Side-chain changes in a minibinder for an Arc-like DNA binding domain-containing protein

The target is an Arc-like DNA binding domain-containing protein from the Rhizobium/Agrobacterium group.

Target sequence: MAKQDDYVRYTIRIPRWIYTLVENSAGEHTRSINAEIIENLTYAHSDEAKRDKDLIDELRHDYFSIRERLDDALQSEKLMIDLAASLEKIRQLNLNNFILSIKQILLLRDNLPKNVADYCDGVLKIYEDEIKNLDPDNEPMKHILEQAKKLDTFTSSNEEAGKVEFKPKNQRKS

Starting sequence of the 77-residue minibinder: DLEEDFEKLVKKIEKNPDPENSKRLLKQYKHFKILVDALDESSSGNPELDALIDIFVQNFMNYIDGLMLKDQFIKFR

Backbone model:
């Protein structure tokens, strides 16, 4: 179907940077600049280009959907970290109040048998020693906070890395 | 009733999801129960001491509840 009369002559001015891209691509495909231009225009108006555009749009939609789910998960993890910190503060308050109540009873030591007062002293020491060992539980909280900060950094890096460069036609095939 | 409250506390400790924490908390309860019984016998109706014993019992129960909440939270993670 390709006769001489099926061709149209048309003259255009091309920015130099575009001409350089076409020239390099034509060299890679081992064909003339004219053949390269015709192939590029044929692709641009093809069903293949439409399917490629639809696929790219679908992948972009999926990427932003995944990012939204990630952001929701990070917010949920932050709430769990805040709850863990509040539970630790409540535990420390309860322990201090319990120790204080033993000390209040010991203010009335003279009203107690010596063996009972001595037993109170022993119980008090056990829980005061627990206060000295108070923060073995803080290590998990520290790690959780560090992981949350790493996730925030990862999200920012992925925004920059998520931009997609278009490739010549032969390179987009897997 | 104080005895009823202690029975509820023991049952709560036994339901701890970690058996080693359950054993540790039962040891603490044992020392606590011995001390409460001794304090009750020693008070001889002294209202100031009775009030302090009541506060002491409540503070122990609050302390155990806090430990149980933390143990449950760690399990969910």
């Amino acid at each position: 179907m390709a006769k001489q009369d099926d061709y149209v002559r048309y003259t255009i001015r091309i920015p130099r940077w575009i001409y350089t891209l076409v020239e390099n691509s034509a060299g890679e495909h081992t064909r003339s600049i004219n053949a390269e231009i015709i192939e590029n225009l044929t692709y641009a108006h093809s069903d293949e280009a439409k399917r490629d555009k639809d696929l790219i749009d679908e992948l972009r939609h999926d990427y932003f959907s995944i990012r939204e789910r990630l952001d929701d998960a990070l917010q949920s993890e932050k709430l769990m970290i805040d709850l863990a910190a509040s539970l630790e503060k409540i535990r420390q308050l309860n322990l201090n109040n319990f120790i204080l109540s033993i000390k209040q009873i010991l203010l009335l030591r003279d009203n107690l048998p010596k063996n009972v007062a001595d037993y109170c002293d022993g119980v008090l020491k056990i829980y005061e020693d627990e206060i000295k060992n108070l923060d073995p539980d803080n290590e998990p909280m520290k790690h959780i906070l560090e992981q949350a900060k790493k996730l925030d950094t990862f999200t920012s890096s992925n925004e920059e890395a998520g931009k997609v460069e278009f490739k010549p036609k032969n390179q987009r095939k897997s | 009733d104080l005895e009823e409250d202690f029975e509820k506390l023991v049952k709560k400790i036994e339901k701890n999801p970690d058996p080693e924490n359950s054993k540790r908390l039962l040891k603490q309860y044992k020392h606590f129960k011995i001390l409460v019984d001794a304090l009750d016998e020693s008070s001889s109706g002294n209202p100031e001491l009775d009030a302090l014993i009541d506060i002491f019992v409540q503070n122990f129960m609050n302390y155990i509840d806090g430990l149980m909440l933390k143990d449950q939270f760690i399990k969910f993670r």

All structures and all effects on binding described here are computed predictions, not measurements.

Step 1. The predicted consequence of N46Y is weakened binding. N46 lies in a binder loop and only grazes the target's N111. The larger tyrosine rests against N111 more fully, but the binder shifts on the target, and its E48 loses contact with the target's L108. The likely reading is that making room for the ring disturbs the surrounding fit by more than the added contact is worth. The starting design remains the running best.

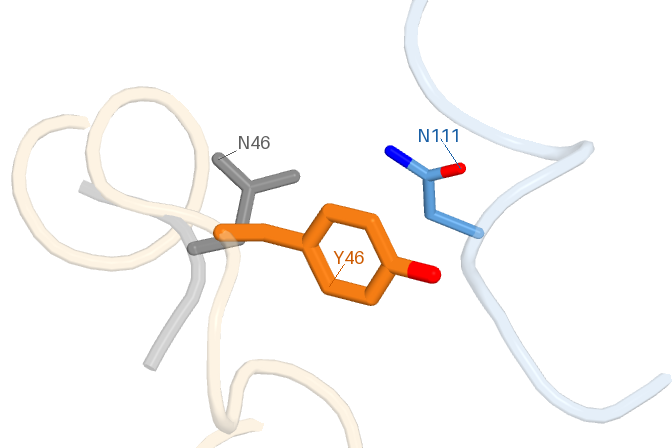
The N46Y change beside target N111, with the old side chain in gray, the new one in orange and the target's residues in blue. Throughout, dashed lines are the polar contacts of just the one model drawn; the text counts only contacts that most of the models share.

Step 2. The Y63F variant shows poorer predicted binding. Y63, in the binder's third helix, lies against the target's N94, L95 and Y127 and makes a hydrogen bond to its E130. Phenylalanine keeps the ring contacts but lacks the hydroxyl, so the bond to E130 disappears. The pose also moves, and a new hydrogen bond from binder N59 to target S101 does not make up the difference. The hydroxyl probably matters because it partners a carboxylate and helps fix the ring's position. Tyrosine is retained.

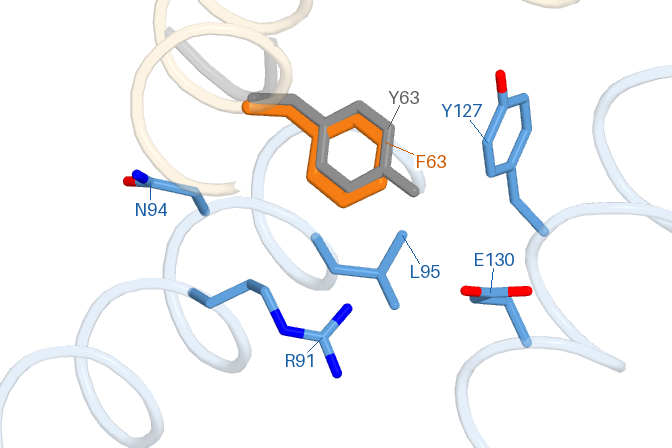
The Y63F change with target R91, N94, L95, Y127 and E130.

Step 3. Swapping in N62D is expected to leave the design an about equally good binder of the target. N62, also in the third helix, takes part in a backbone hydrogen bond with the target's N94, and aspartate preserves it. The two side chains are nearly the same in size and shape, and the added negative charge appears to be neither rewarded nor penalized here. The running best keeps N62.

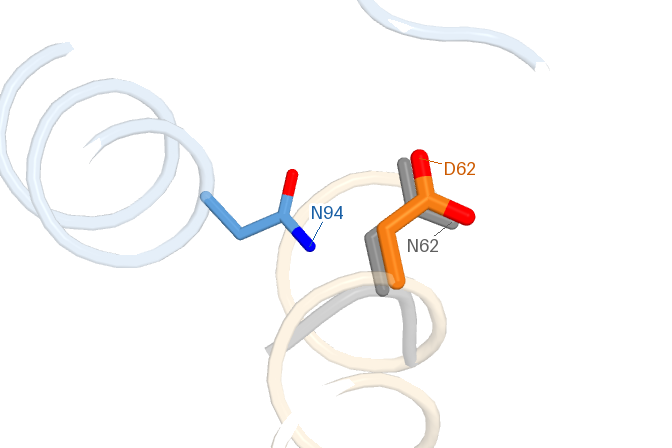
The N62D change with target N94.

Step 4. I74N is expected to strengthen the complex with the target. Position 74 sits near the end of the binder's third helix, and neither isoleucine nor asparagine makes a lasting contact with the target, so the contacts do not explain the gain. A polar side chain may suit a position outside the interface better than a hydrophobic one, but this is conjecture. I74N is carried forward in the new running best.

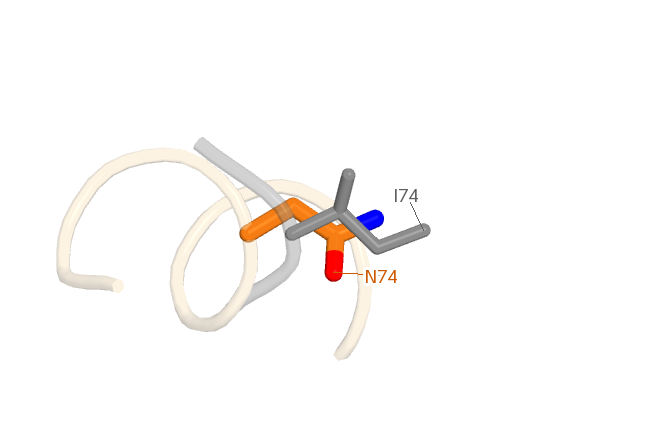
The I74N change, with no target residue near enough to be drawn.

Step 5. Consider L52A. Relative to the running best, the predicted affinity for the target is neither appreciably raised nor lowered. L52, in the binder's third helix, nestles against the target's Q104, I105 and L108, whereas alanine makes only a glancing contact with I105. Removing so much nonpolar surface might seem costly, and the result suggests that other positions bear most of the load. A residue can sit in the interface without being essential to it. With nothing gained, L52 stays.

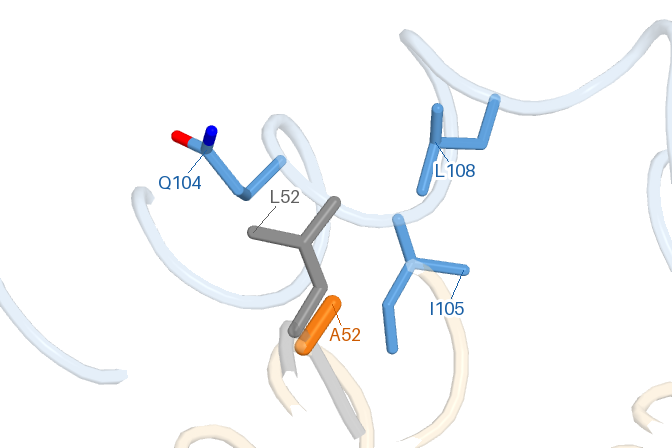
The L52A change with target Q104, I105 and L108.

Step 6. With the change R77M, the binder's modelled hold on the target is neither noticeably tighter nor looser. R77, the binder's last residue, lies in a loop, where it forms a salt bridge with the target's E77 and leans against M80. Methionine keeps the contact with M80 but cannot pair with the glutamate. The salt bridge seems to contribute little, as is common for charge pairs at flexible chain ends, where water competes for both partners. The change is not adopted.

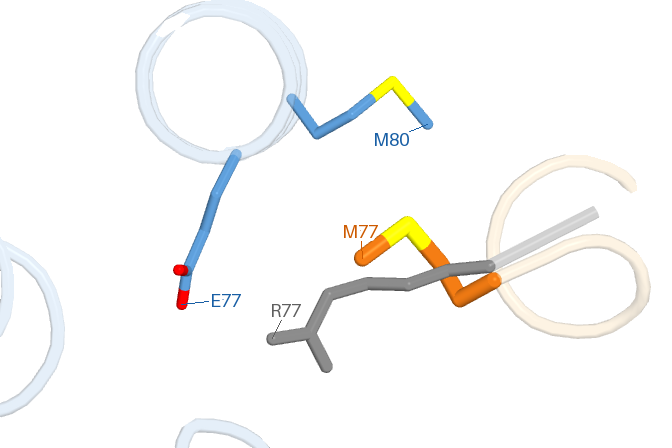
The R77M change with target E77 and M80.

Step 7. The predicted consequence of K30D is that binding is roughly preserved. K30 belongs to the binder's second helix and has no persistent contact with the target, nor does the aspartate that replaces it. Even a reversal of charge makes little difference, presumably because neither side chain has a partner across the interface. The running best is unchanged.

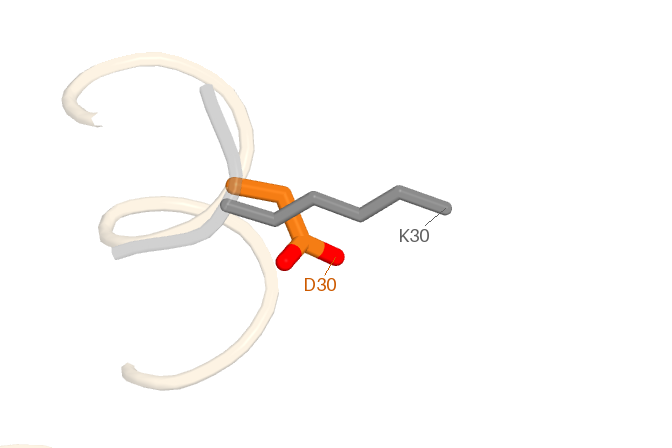
The K30D change, with no target residue near enough to be drawn.

Step 8. The K70I variant shows better predicted binding. K70, in the binder's third helix, forms a salt bridge with the target's E88, but also brings its positive charge close to that of the target's R91. Isoleucine gives up both the attraction and the repulsion, and settles against L87 and R91 instead. Arginine has a hydrocarbon stem beneath its charged tip, so it can offer a surface to a nonpolar neighbour. The gain plausibly comes from this packing together with relief of the repulsion, although one variant cannot separate the two. K70I joins I74N in the running best.

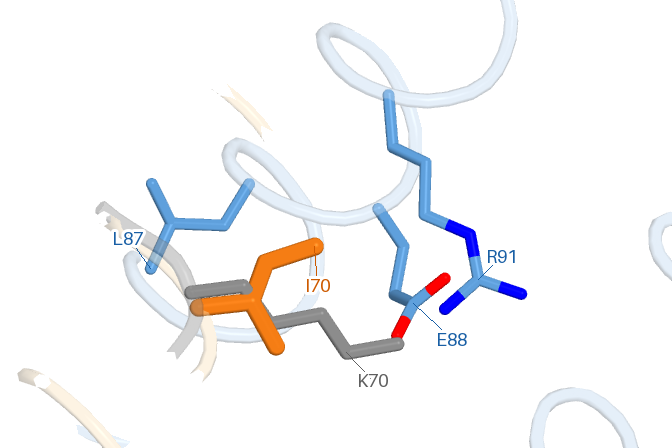
The K70I change with target L87, E88 and R91.

Step 9. Swapping in R77N should, by prediction, leave the design about as good a binder as before. In the model of the current running best, the binder's terminal arginine rests on the target's M80 without the salt bridge seen earlier. The shorter asparagine scarcely reaches M80, and the pose shifts. Together with step 6, this suggests that neither the charge nor the length of this side chain matters much. R77 is kept.

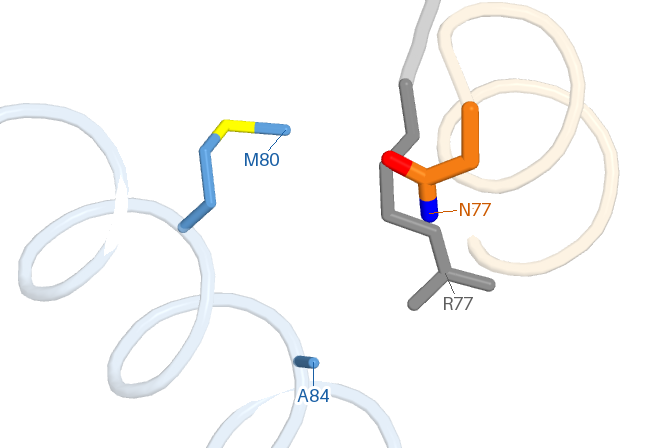
The R77N change with target M80 and A84.

Step 10. L67F is expected to weaken the complex with the target. L67, in the binder's third helix, lies against the target's R91. Phenylalanine, although larger and also hydrophobic, finds no stable contact with the target. Binder Y63, one helical turn away, also loses its packing against the target's N94. The rigid ring apparently cannot occupy the space that suits the branched leucine, and its poor fit may unsettle the neighbouring tyrosine. Leucine remains in the running best.

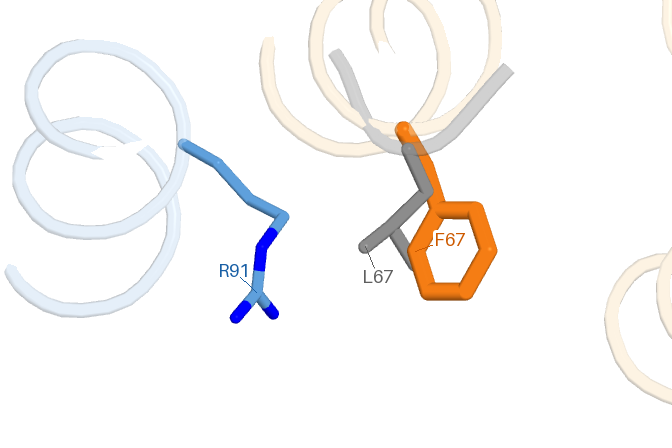
The L67F change with target R91.

Step 11. Consider I34Q. The computed affinity for the target stays close to that of the running best. I34, in the binder's second helix, sits against the target's Y119, which glutamine only brushes. Far along the chain, binder R77 also loses contact with the target's M80. Position 34 seems to be a peripheral contact that tolerates a polar side chain, perhaps because the binder's H31 and L35 also engage Y119. The change is not carried forward.

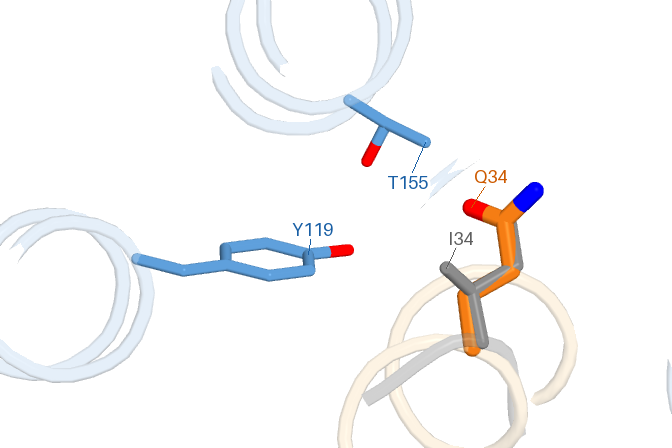
The I34Q change with target Y119 and T155, the old binder being superimposed on the new pose.

Step 12. With the change F56L, the binder's modelled hold on the target is tighter. F56, in the binder's third helix, meets a largely hydrophobic patch formed by the target's F98, S101, I102 and I105. Leucine reaches all the same residues with a smaller side chain, and new contacts appear along the binder's second helix. H31 gains a backbone hydrogen bond with the target's Y119, F32 comes against the target's F98, and L39 reaches its C120. One reasonable inference is that the aromatic ring is somewhat too bulky, and that leucine lets the neighbouring helix seat more closely. F56L is added to the running best.

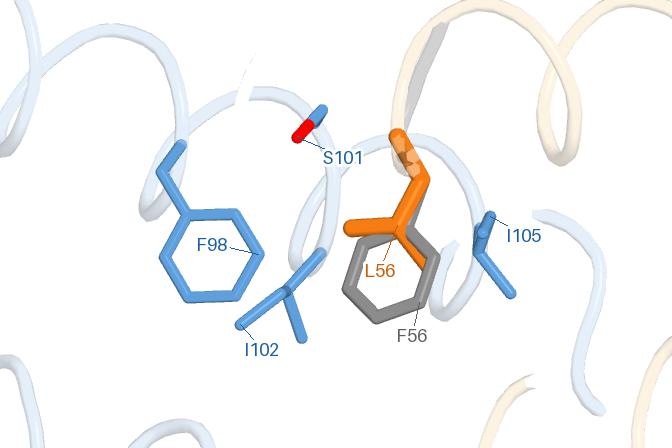
The F56L change with target F98, S101, I102 and I105.

Step 13. The predicted consequence of D65N is essentially unaltered binding. Position 65 is in the binder's third helix, but neither aspartate nor asparagine engages the target consistently. Removing the negative charge while keeping the shape seems to have little to act on. The running best retains D65.

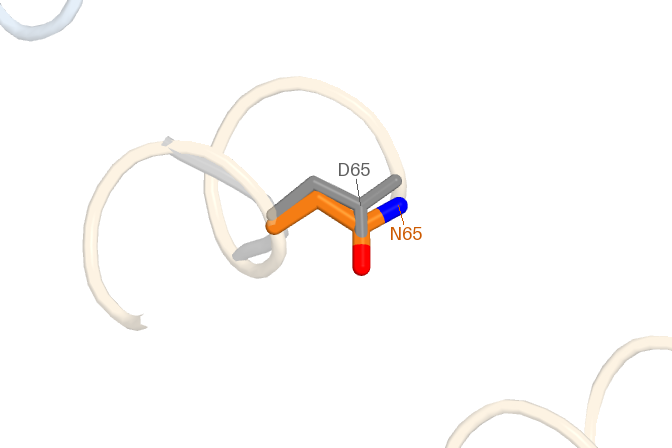
The D65N change, with no target residue near enough to be drawn.

Step 14. The R77N variant, now built on the design containing F56L, shows about the same predicted binding as the running best. Here the binder's R77 again pairs with the target's E77 and lies against M80. Asparagine loses the salt bridge and only skims the target's M80 and I144. Elsewhere, binder I70 gains contact with target M141, and binder F73 with target I144. These additions could offset a small loss, but the simpler reading, given steps 6 and 9, is that the terminal side chain contributes little. Arginine stays.

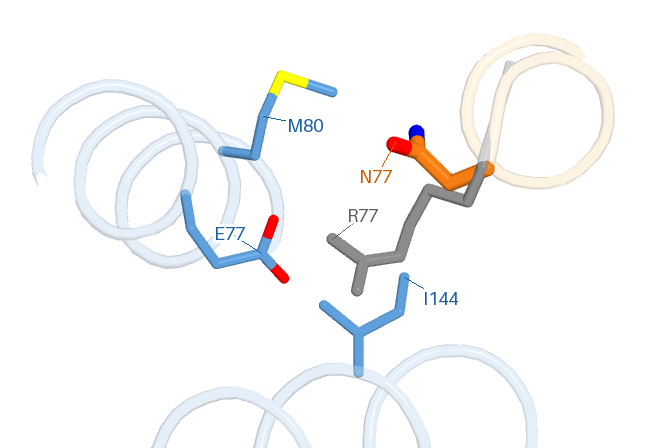
The R77N change with target E77, M80 and I144.

Step 15. Swapping in L52M is predicted to leave the design a comparably good binder. Methionine at this position in the binder's third helix keeps leucine's contacts with the target's I105 and L108 and loses the one with Q104. Alanine, leucine and methionine thus all fare similarly, which suggests a site that accommodates nonpolar side chains of different sizes without depending on any of them. The change is not adopted.

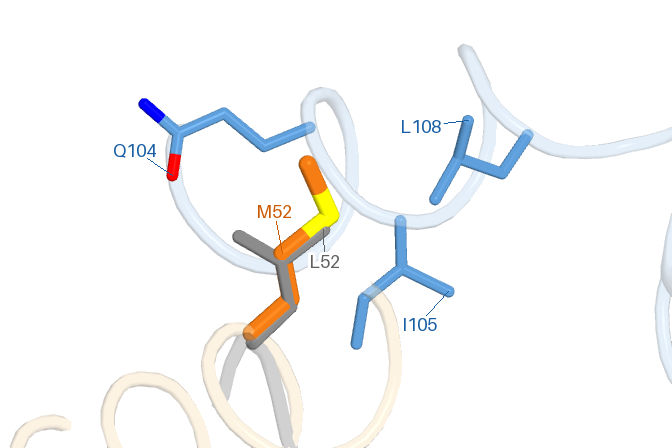
The L52M change with target Q104, I105 and L108.

The best design overall is the one reached at step 12, carrying I74N, K70I and F56L. It is predicted to bind far better than the starting design, and its interface is modelled with confidence.

Final sequence: DLEEDFEKLVKKIEKNPDPENSKRLLKQYKHFKILVDALDESSSGNPELDALIDILVQNFMNYIDGLMLIDQFNKFR

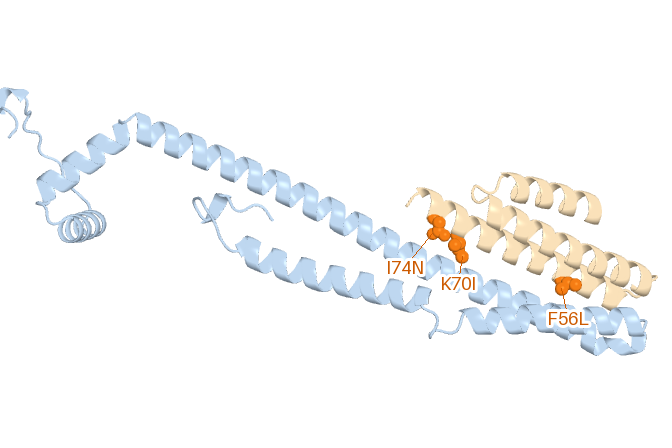
The whole final complex, with the target in pale blue, the binder in pale orange and the side chains that differ from the start as orange spheres.

Against this target, the predictions favor a long, mostly nonpolar interface built on the binder's second and third helices. Position 56 prefers leucine to phenylalanine against the target's F98, S101, I102 and I105. Position 63 favors tyrosine, whose hydroxyl reaches the target's E130. Around the target's L87 and R91, branched aliphatic side chains do best among those tried, with leucine at binder position 67 and isoleucine at 70. Away from the interface, asparagine is favored over isoleucine at 74, for reasons the contacts do not reveal.

Other binder residues support the modelled interface but are never varied, so their preferences remain untested. L35, A38 and L39 cover the target's surface around V116, Y119 and C120, F32 and F60 meet its F98, and F73 lies among its M80, L83, A84 and L87. H31 and N59 add hydrogen bonds with the target's Y119 and N97, respectively. Binder positions 30, 34, 52, 62, 65 and 77 tolerate the substitutions tried, without predicted benefit.

The predictions argue against aromatic bulk at binder positions 46, 56 and 67, against removing the hydroxyl of Y63, and against a lysine at 70 beside the target's R91, even though it can form a salt bridge. What they favor is side chains sized to fit the target's surface, with a polar group where it has a well-placed partner and no like charge nearby.